Side-chain changes in a minibinder for a Bet v I/Major latex protein domain

The target was a Bet v I/Major latex protein domain-containing protein from Bacillota.

Target sequence: MINSNNTTLLNVKLNSTEKKITNIEHVNCIMSVSYRIKDDKVMLWFQTSCKEGNNVIFEMECEYKCSIEEYDDEKEKIMNLVSNVSPKVEELVALFTSQMLVDA

Starting sequence of the 78-residue minibinder: MEQVERFLGVTTRIRREINDDGVEVYRFRFLDADGNLLDEQEAPVEPGDRAMAFFFVEDPDGDDPTVLATVYWRLPPR

Predicted starting complex, target first:
Amino acid sequence: MINSNNTTLLNVKLNSTEKKITNIEHVNCIMSVSYRIKDDKVMLWFQTSCKEGNNVIFEMECEYKCSIEEYDDEKEKIMNLVSNVSPKVEELVALFTSQMLVDA
Amino acid sequence: MEQVERFLGVTTRIRREINDDGVEVYRFRFLDADGNLLDEQEAPVEPGDRAMAFFFVEDPDGDDPTVLATVYWRLPPR
Repeated sequence: MINSNNTTLLNVKLNSTEKKITNIEHVNCIMSVSYRIKDDKVMLWFQTSCKEGNNVIFEMECEYKCSIEEYDDEKEKIMNLVSNVSPKVEELVALFTSQMLVDA
Repeated sequence: MEQVERFLGVTTRIRREINDDGVEVYRFRFLDADGNLLDEQEAPVEPGDRAMAFFFVEDPDGDDPTVLATVYWRLPPR
């Protein structure tokens, strides 16, 4: 139901610890999201952190604006929306981590 | 090993474990600021060791509902 073309990235804030990734297979990422509905839009705020072991590599915050259509169940709508948008945040993480490797 | 994230006054603890049915899952525990358990969910392990859980929390001040969706994943190997 939600078309990815109705989603706009508004801003990104990245705070790097300047640490390099030594073994990418040991990097774990967590993102958390909150939302607010205004008129016919949903604002999504994502907070993401990526760690190698206990070492934080970076933290990232980003905001998306999403157009929504009619819905009967707000929770179901938001769950679907987040499920469709979170892969975009994961793509940003993949991009940034690719530039933080200890490269030979 | 247990992963921990703090967001909007909620602490999320994520642990890979074997459930009562013998199945490997990620267990999400959502805790308040005092360490009290607010909710607990298990999620299937998806490709990339990805797991997602939704916990709808209302603003402590009572104004707007918010969702705490937590996504955990590991980066793919090079």

All structures and binding effects described here were predicted by computation, and none was measured at the bench.

1. The starting design served as the first template. T70→K changed a residue in binder strand 6 that only grazed target I30, M31 and S32. Engagement of the target was predicted to persist essentially unchanged, and the template was kept. The lysine hydrogen-bonded to target S32, but binder E5 and R6 lost their hydrogen bonds, perhaps cancelling the gain.

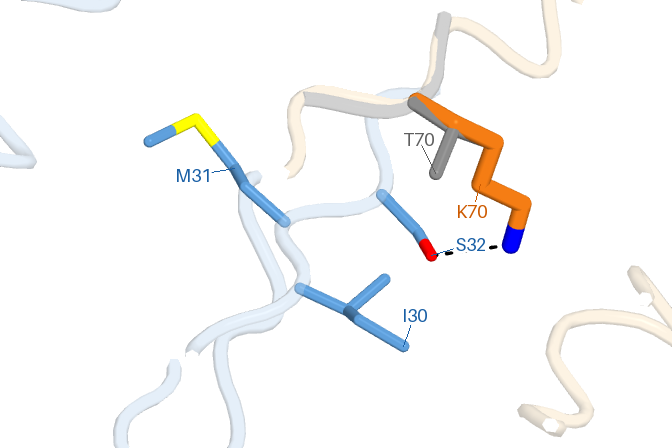
T70→K is shown with the old side chain in gray, the new one in orange, and target I30, M31 and S32 in blue. Here and below, any dashes link polar atoms that lie close in one sampled model; the text goes by what most predictions agree on, which may be fewer bonds.

2. I14→V + F54→H altered a strand 2 residue resting on target I30 and a strand 5 ring lying against the target's helical M79 and V82. Due to these changes, the modelled interaction was undermined, and both were discarded. V14 scarcely reached target I30, and H54 kept only target M79. Smaller side chains may have covered these nonpolar surfaces less well, although neither change was isolated.

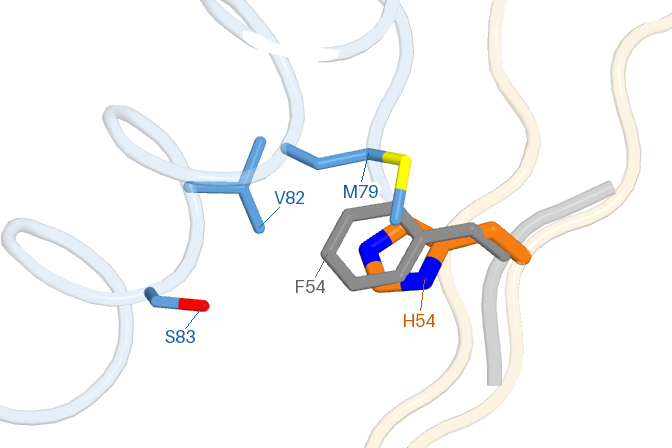
F54→H is shown beside target M79, V82 and S83.

3. F7→L + F54→I replaced two rings, one in a loop over target S32, V33, S34 and Q47, the other against target M79 and V82. Our model suggested that the pair hindered recognition, so the template stood. L7 retained only target S32, and I54 only target M79. These compact aliphatic groups probably spanned less surface than the rings had.

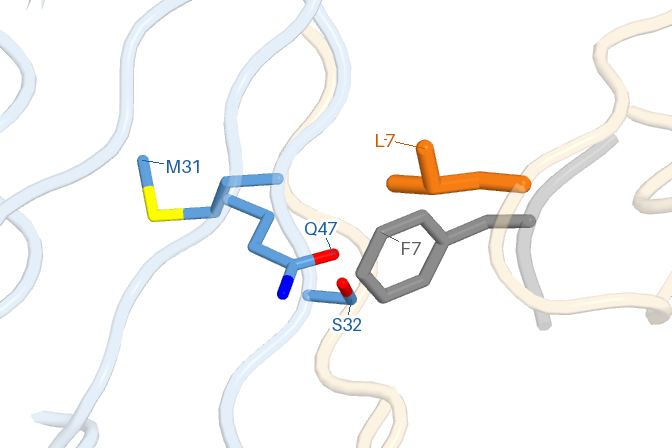
F7→L is shown near target M31, S32 and Q47, with the old binder laid onto the new pose.

4. In E5→Y + R50→L, the strand 1 glutamate had touched target I30 and hydrogen-bonded to Q47 and S49, while the loop arginine had bonded to target S86 and formed a salt bridge with E90. The variant's affinity was estimated to be lower than the template's, and it was set aside. Y5 still engaged the target strands, but L50 hardly met target E90, and binder R6 and A69 lost backbone hydrogen bonds. Leucine cannot pair with a carboxylate, which plausibly contributed.

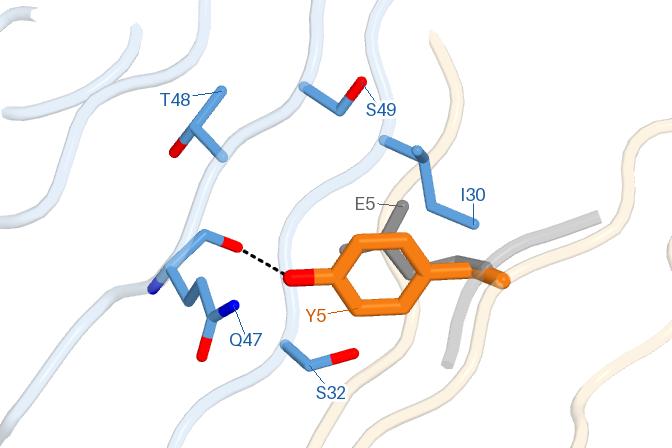
E5→Y is shown among target I30, S32, Q47 and S49.

5. R74→K + L75→M lay at the end of strand 6, where arginine skimmed target E25, V27 and N28, and the loop leucine nestled among target I24, V27, C29 and T97. Predicted binding stayed put, as did the template. K74 leaned on target N28, and M75 kept the leucine's contacts while adding target A94. Conserving charge and hydrophobicity probably made the exchange tolerable.

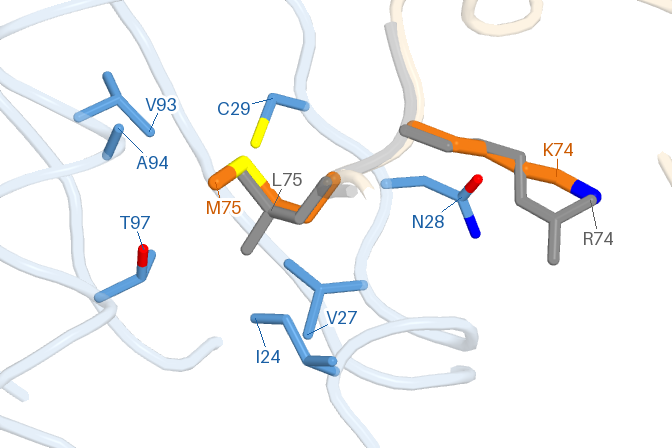
R74→K + L75→M is shown with target I24, V27, N28, C29, A94 and T97.

6. V4→A + I14→L involved a strand 1 valine only marginally near target I30 and K51, and the isoleucine resting on target I30. Computed engagement remained about level, and neither change was kept. L14 largely withdrew from target I30, suggesting that this contact was dispensable or offset by gains such as binder M52 meeting target S83.

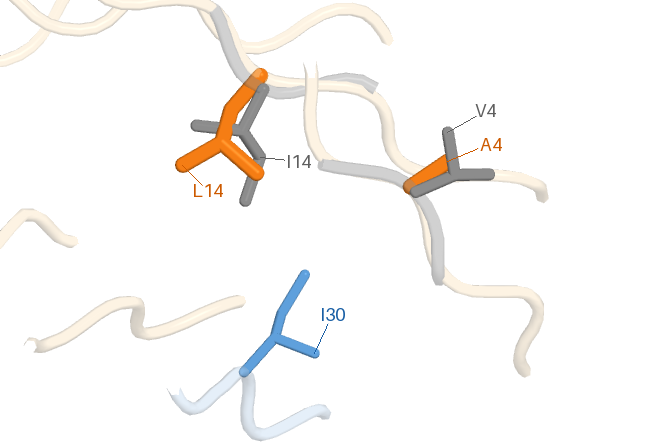
V4→A + I14→L is shown around target I30.

7. V67→Y + Y72→I changed strand 6, where valine brushed target V33 and S34 and tyrosine hydrogen-bonded to target N28. Due to the pair, the predicted interaction was reinforced, and the variant became the template. Y67 made little contact, but I72 and binder Q3 settled against target I30. A β-branched hydrophobic residue may have suited this strand pairing, though the credit could not be divided.

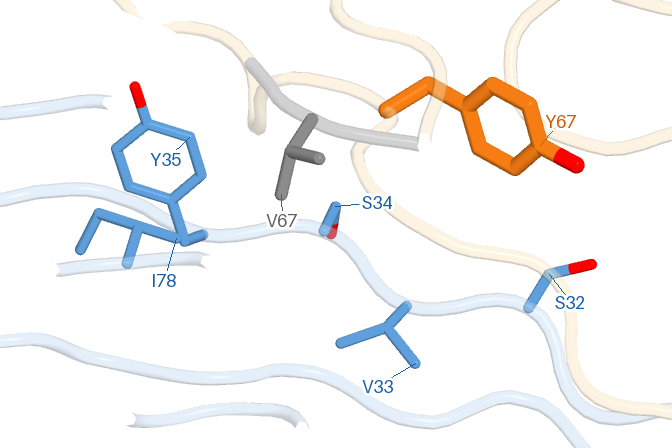
V67→Y is shown alongside target S32, V33, S34 and Y35.

8. L68→N + R74→Y also fell in strand 6. Leucine had contacted target V33, Y35, I78 and V82, with a backbone hydrogen bond to V33, and arginine had rested on target E25. Our model suggested that the changes hindered recognition, and they were dropped. N68 lost both the packing and the backbone bond, while Y74 moved to target N28. A polar amide in a nonpolar site, the loss of positive charge near target E25, or both could have been responsible.

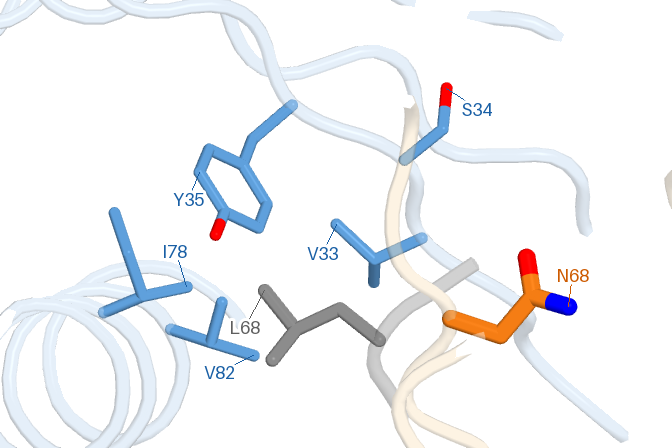
L68→N is shown facing target V33, Y35, I78 and V82.

9. Q3→R + F56→Q replaced a strand 1 glutamine on target I30 and a strand 5 ring on target Y35, K75 and M79. Affinity was estimated to be close to that of the template, which was retained. Q56 made no lasting contact, whereas R3 bonded to the backbone of target N28, though near the like-charged target K51. Gains there and elsewhere may have balanced the missing ring.

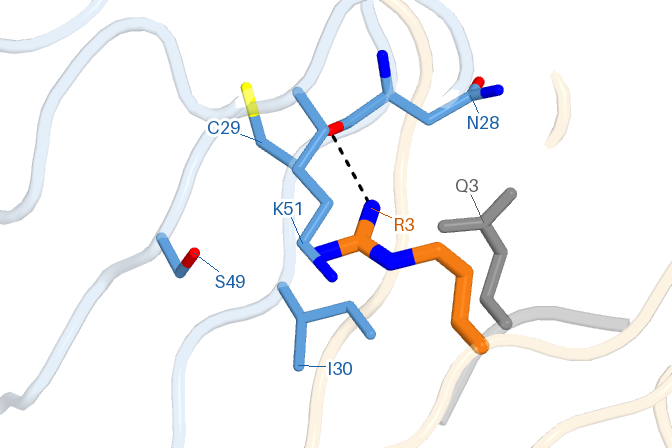
Q3→R is shown near target N28, I30 and K51.

10. F7→L + R50→K altered the loop ring over target S32, V33, S34 and Q47, and the arginine holding target S86 and E90. What happened to predicted binding was that it went down, leaving the template in place. L7 reached only target S32 and V33, and K50 kept the salt bridge but not the bond to target S86. Both positions had featured in earlier declines, suggesting that the broad ring or the guanidinium group mattered, though neither was tested alone.

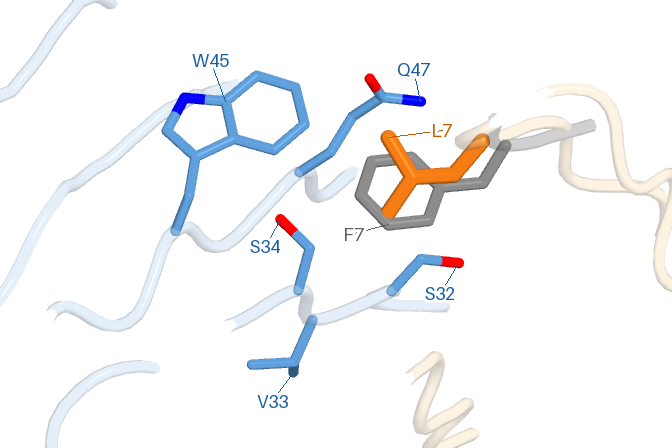
F7→L is shown against target S32, V33, S34 and Q47.

11. Q3→F + L68→A changed the glutamine on target I30 and the leucine among target V33, Y35, I78 and V82. Predicted engagement intensified, and both changes entered the template. F3 lay across target N28 and I30, while A68 kept the backbone bond to target V33 and contact with Y35. The ring may have added useful nonpolar surface, and position 68 apparently needed strand pairing more than bulk.

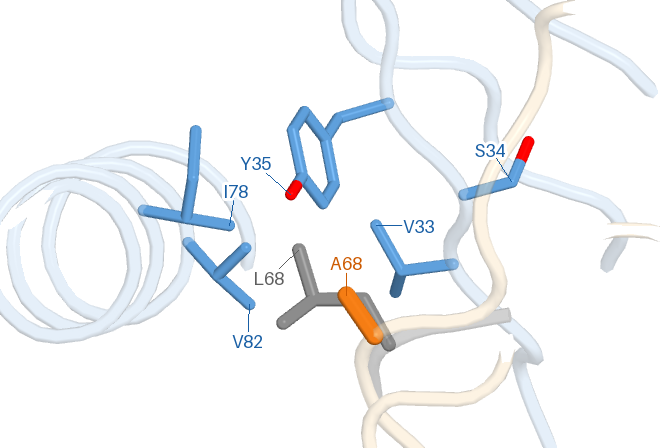
L68→A is shown with target V33, Y35, I78 and V82.

12. E5→Q + R6→D changed the glutamate contacting target I30 and S49 and the adjoining loop arginine, whose backbone bonded to target Q47. The modelled interaction was essentially undisturbed, and the template stood. Q5 found hydrogen bonds to target S32 and the Q47 backbone. D6 preserved the main-chain bond, which probably explained why charge reversal was tolerated.

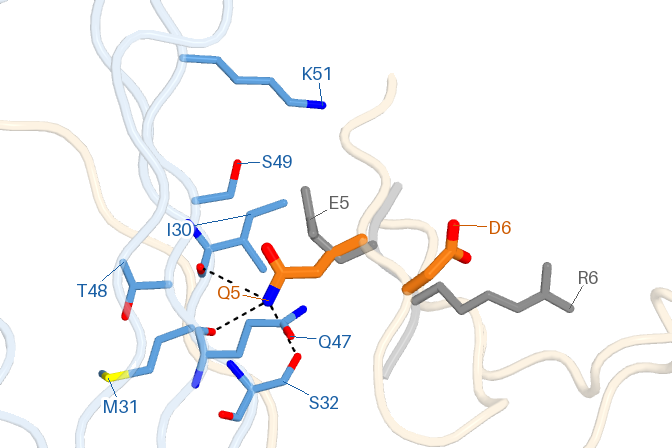
E5→Q + R6→D is shown beside target I30, S32, Q47 and S49.

13. F3→G + R6→T replaced the ring on target N28 and I30 and the arginine bonded to target Q47. Our model suggested little effect on recognition, and the variant was not adopted. T6 kept the backbone bond, while G3 scarcely met target I30. The ring at position 3 therefore seemed inessential in this template.

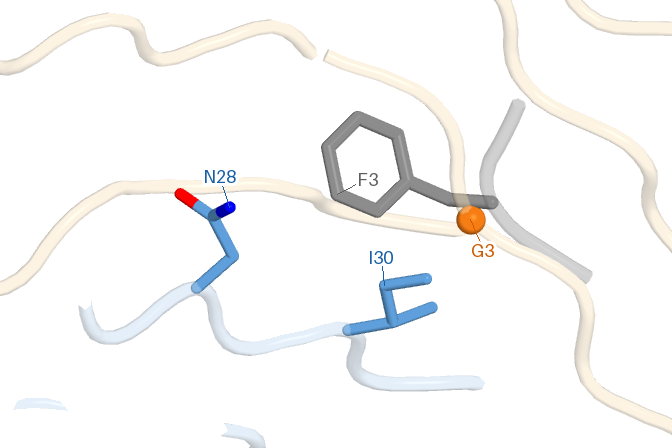
F3→G is shown next to target N28 and I30.

14. A68→M + W73→N changed the alanine beside target Y35 and a strand 6 tryptophan that lay against target C29, M31, E90 and V93. The variant's affinity was estimated to be far below the template's, and it was rejected. The binder shifted, and positions 66, 68 and 73 lost their backbone bonds to the target strand. Removing the large indole, perhaps with crowding by methionine, may have unseated the pairing.

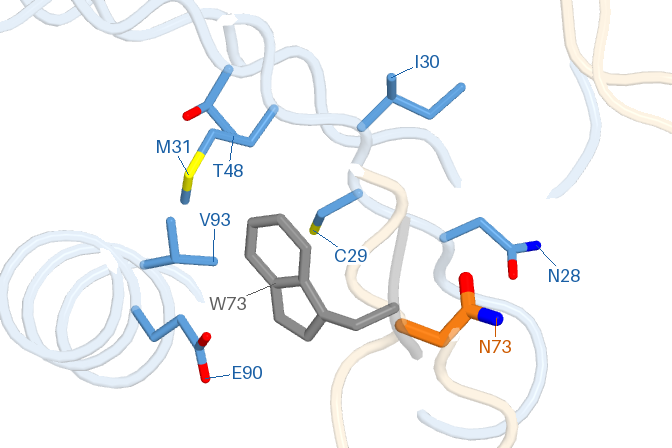
W73→N is shown among target C29, M31, E90 and V93.

15. W73→L changed only that tryptophan, which spanned the target's strand and helix. Predicted binding went down sharply, so tryptophan stayed. Leucine kept the backbone bond to target C29 and contact with C29 and E90, but lost target M31 and V93. Hydrophobicity alone appeared insufficient, and the site probably required the breadth of the indole.

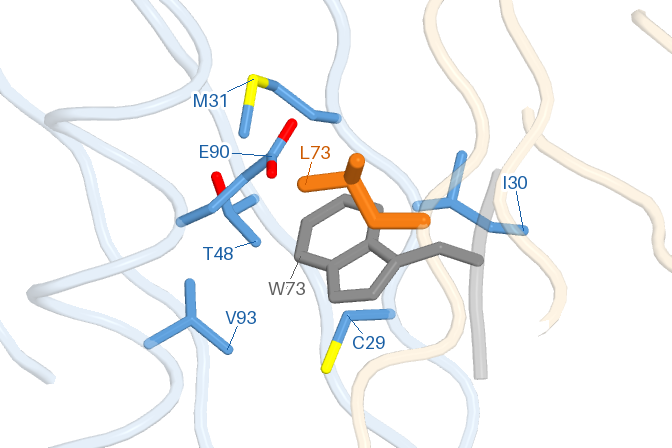
W73→L is shown with target C29, M31, E90 and V93.

16. L8→I + F54→R altered a loop leucine grazing target S34 and the ring on target M79 and V82. Computed engagement persisted at about the same level, and the template was unchanged. I8 met target W45, while R54 kept only target M79. Arginine's long aliphatic stem may have partly replaced the ring, and contact between position 54 and target V82 seemed not to be essential.

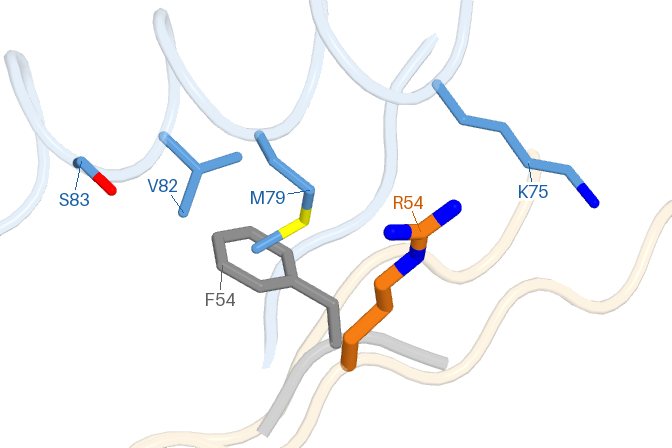
F54→R is shown near target K75, M79, V82 and S83.

17. E5→D shortened the strand 1 acid that touched target I30 and hydrogen-bonded to target S49. Due to this change, the predicted interaction was reinforced, and the variant became the template. D5 bonded to target Q47, and its neighbors rearranged: binder M1 settled on target N28, C29 and I30, while binder F7 left target S32 and V33. The benefit may have come from this repacking as much as from the new bond.

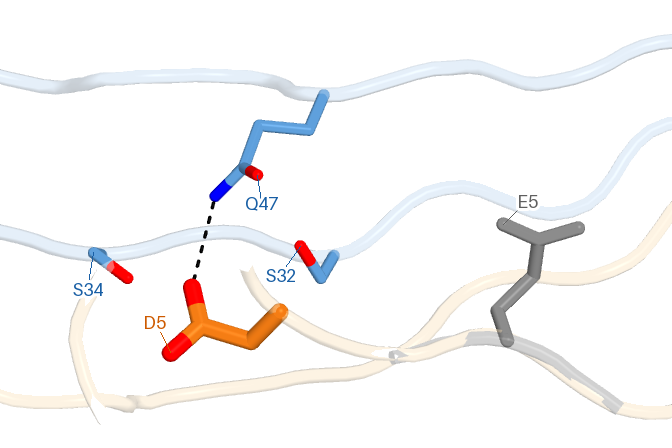
E5→D is shown near target S32, S34 and Q47, with the old binder laid onto the new pose.

18. R74→Y replaced the strand 6 arginine that rested on target E25 and hydrogen-bonded to its backbone. Our model suggested that this greatly hindered recognition, and arginine was retained. Y74 moved to target N28, and binder M1 lost its hold on target N28, C29 and I30. Since lysine had been tolerated earlier, a flexible, positive side chain probably suited the vicinity of the acidic target E25.

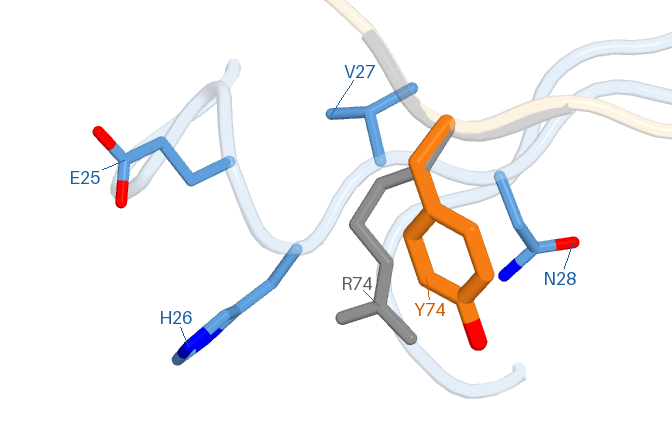
R74→Y is shown beside target E25, H26, V27 and N28.

Variant 17 was the best design overall. It carried Q3→F + E5→D + V67→Y + L68→A + Y72→I and was predicted to bind far better than the starting design.

Final sequence: MEFVDRFLGVTTRIRREINDDGVEVYRFRFLDADGNLLDEQEAPVEPGDRAMAFFFVEDPDGDDPTYAATVIWRLPPR

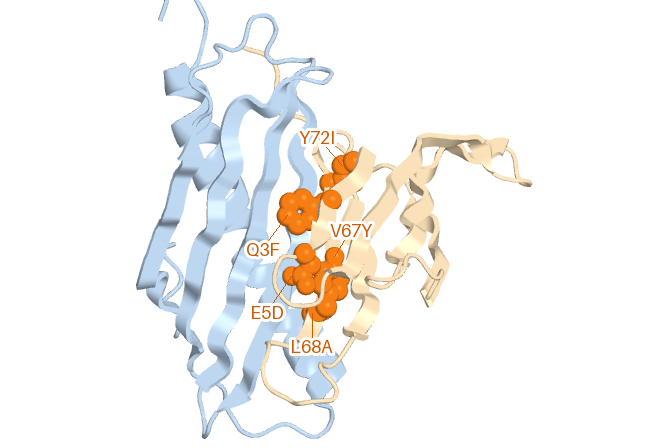
The final complex is shown with the target in pale blue, the binder in pale orange, and side chains that differ from the start as orange spheres.

Taken together, the predictions favored a binder whose strand 6 and following loop paired, backbone to backbone, with the target from V27 to Y35. The clearest side-chain preferences were a broad aromatic at binder position 73, reaching target M31 and V93, and a flexible, positive residue at 74, near target E25. Leucine at 73 and tyrosine at 74 each carried a large predicted penalty. Alanine sufficed at binder position 68, whereas variants bearing asparagine or methionine there lost the backbone bond. Either leucine or methionine suited the largely nonpolar site around binder position 75.

Beyond that segment, the predictions favored aspartate over glutamate at binder position 5, facing target Q47. Paired changes supported, less certainly, binder I72, the ring of F7, and R50 opposite target S86 and E90. They also favored phenylalanine or arginine over histidine or isoleucine at position 54, against target M79. Binder positions 3, 4, 6, 8, 56 and 70 appeared more permissive in the templates tested. The changes to avoid were chiefly those that shrank W73, removed the charge at 74 or disrupted the strand pairing.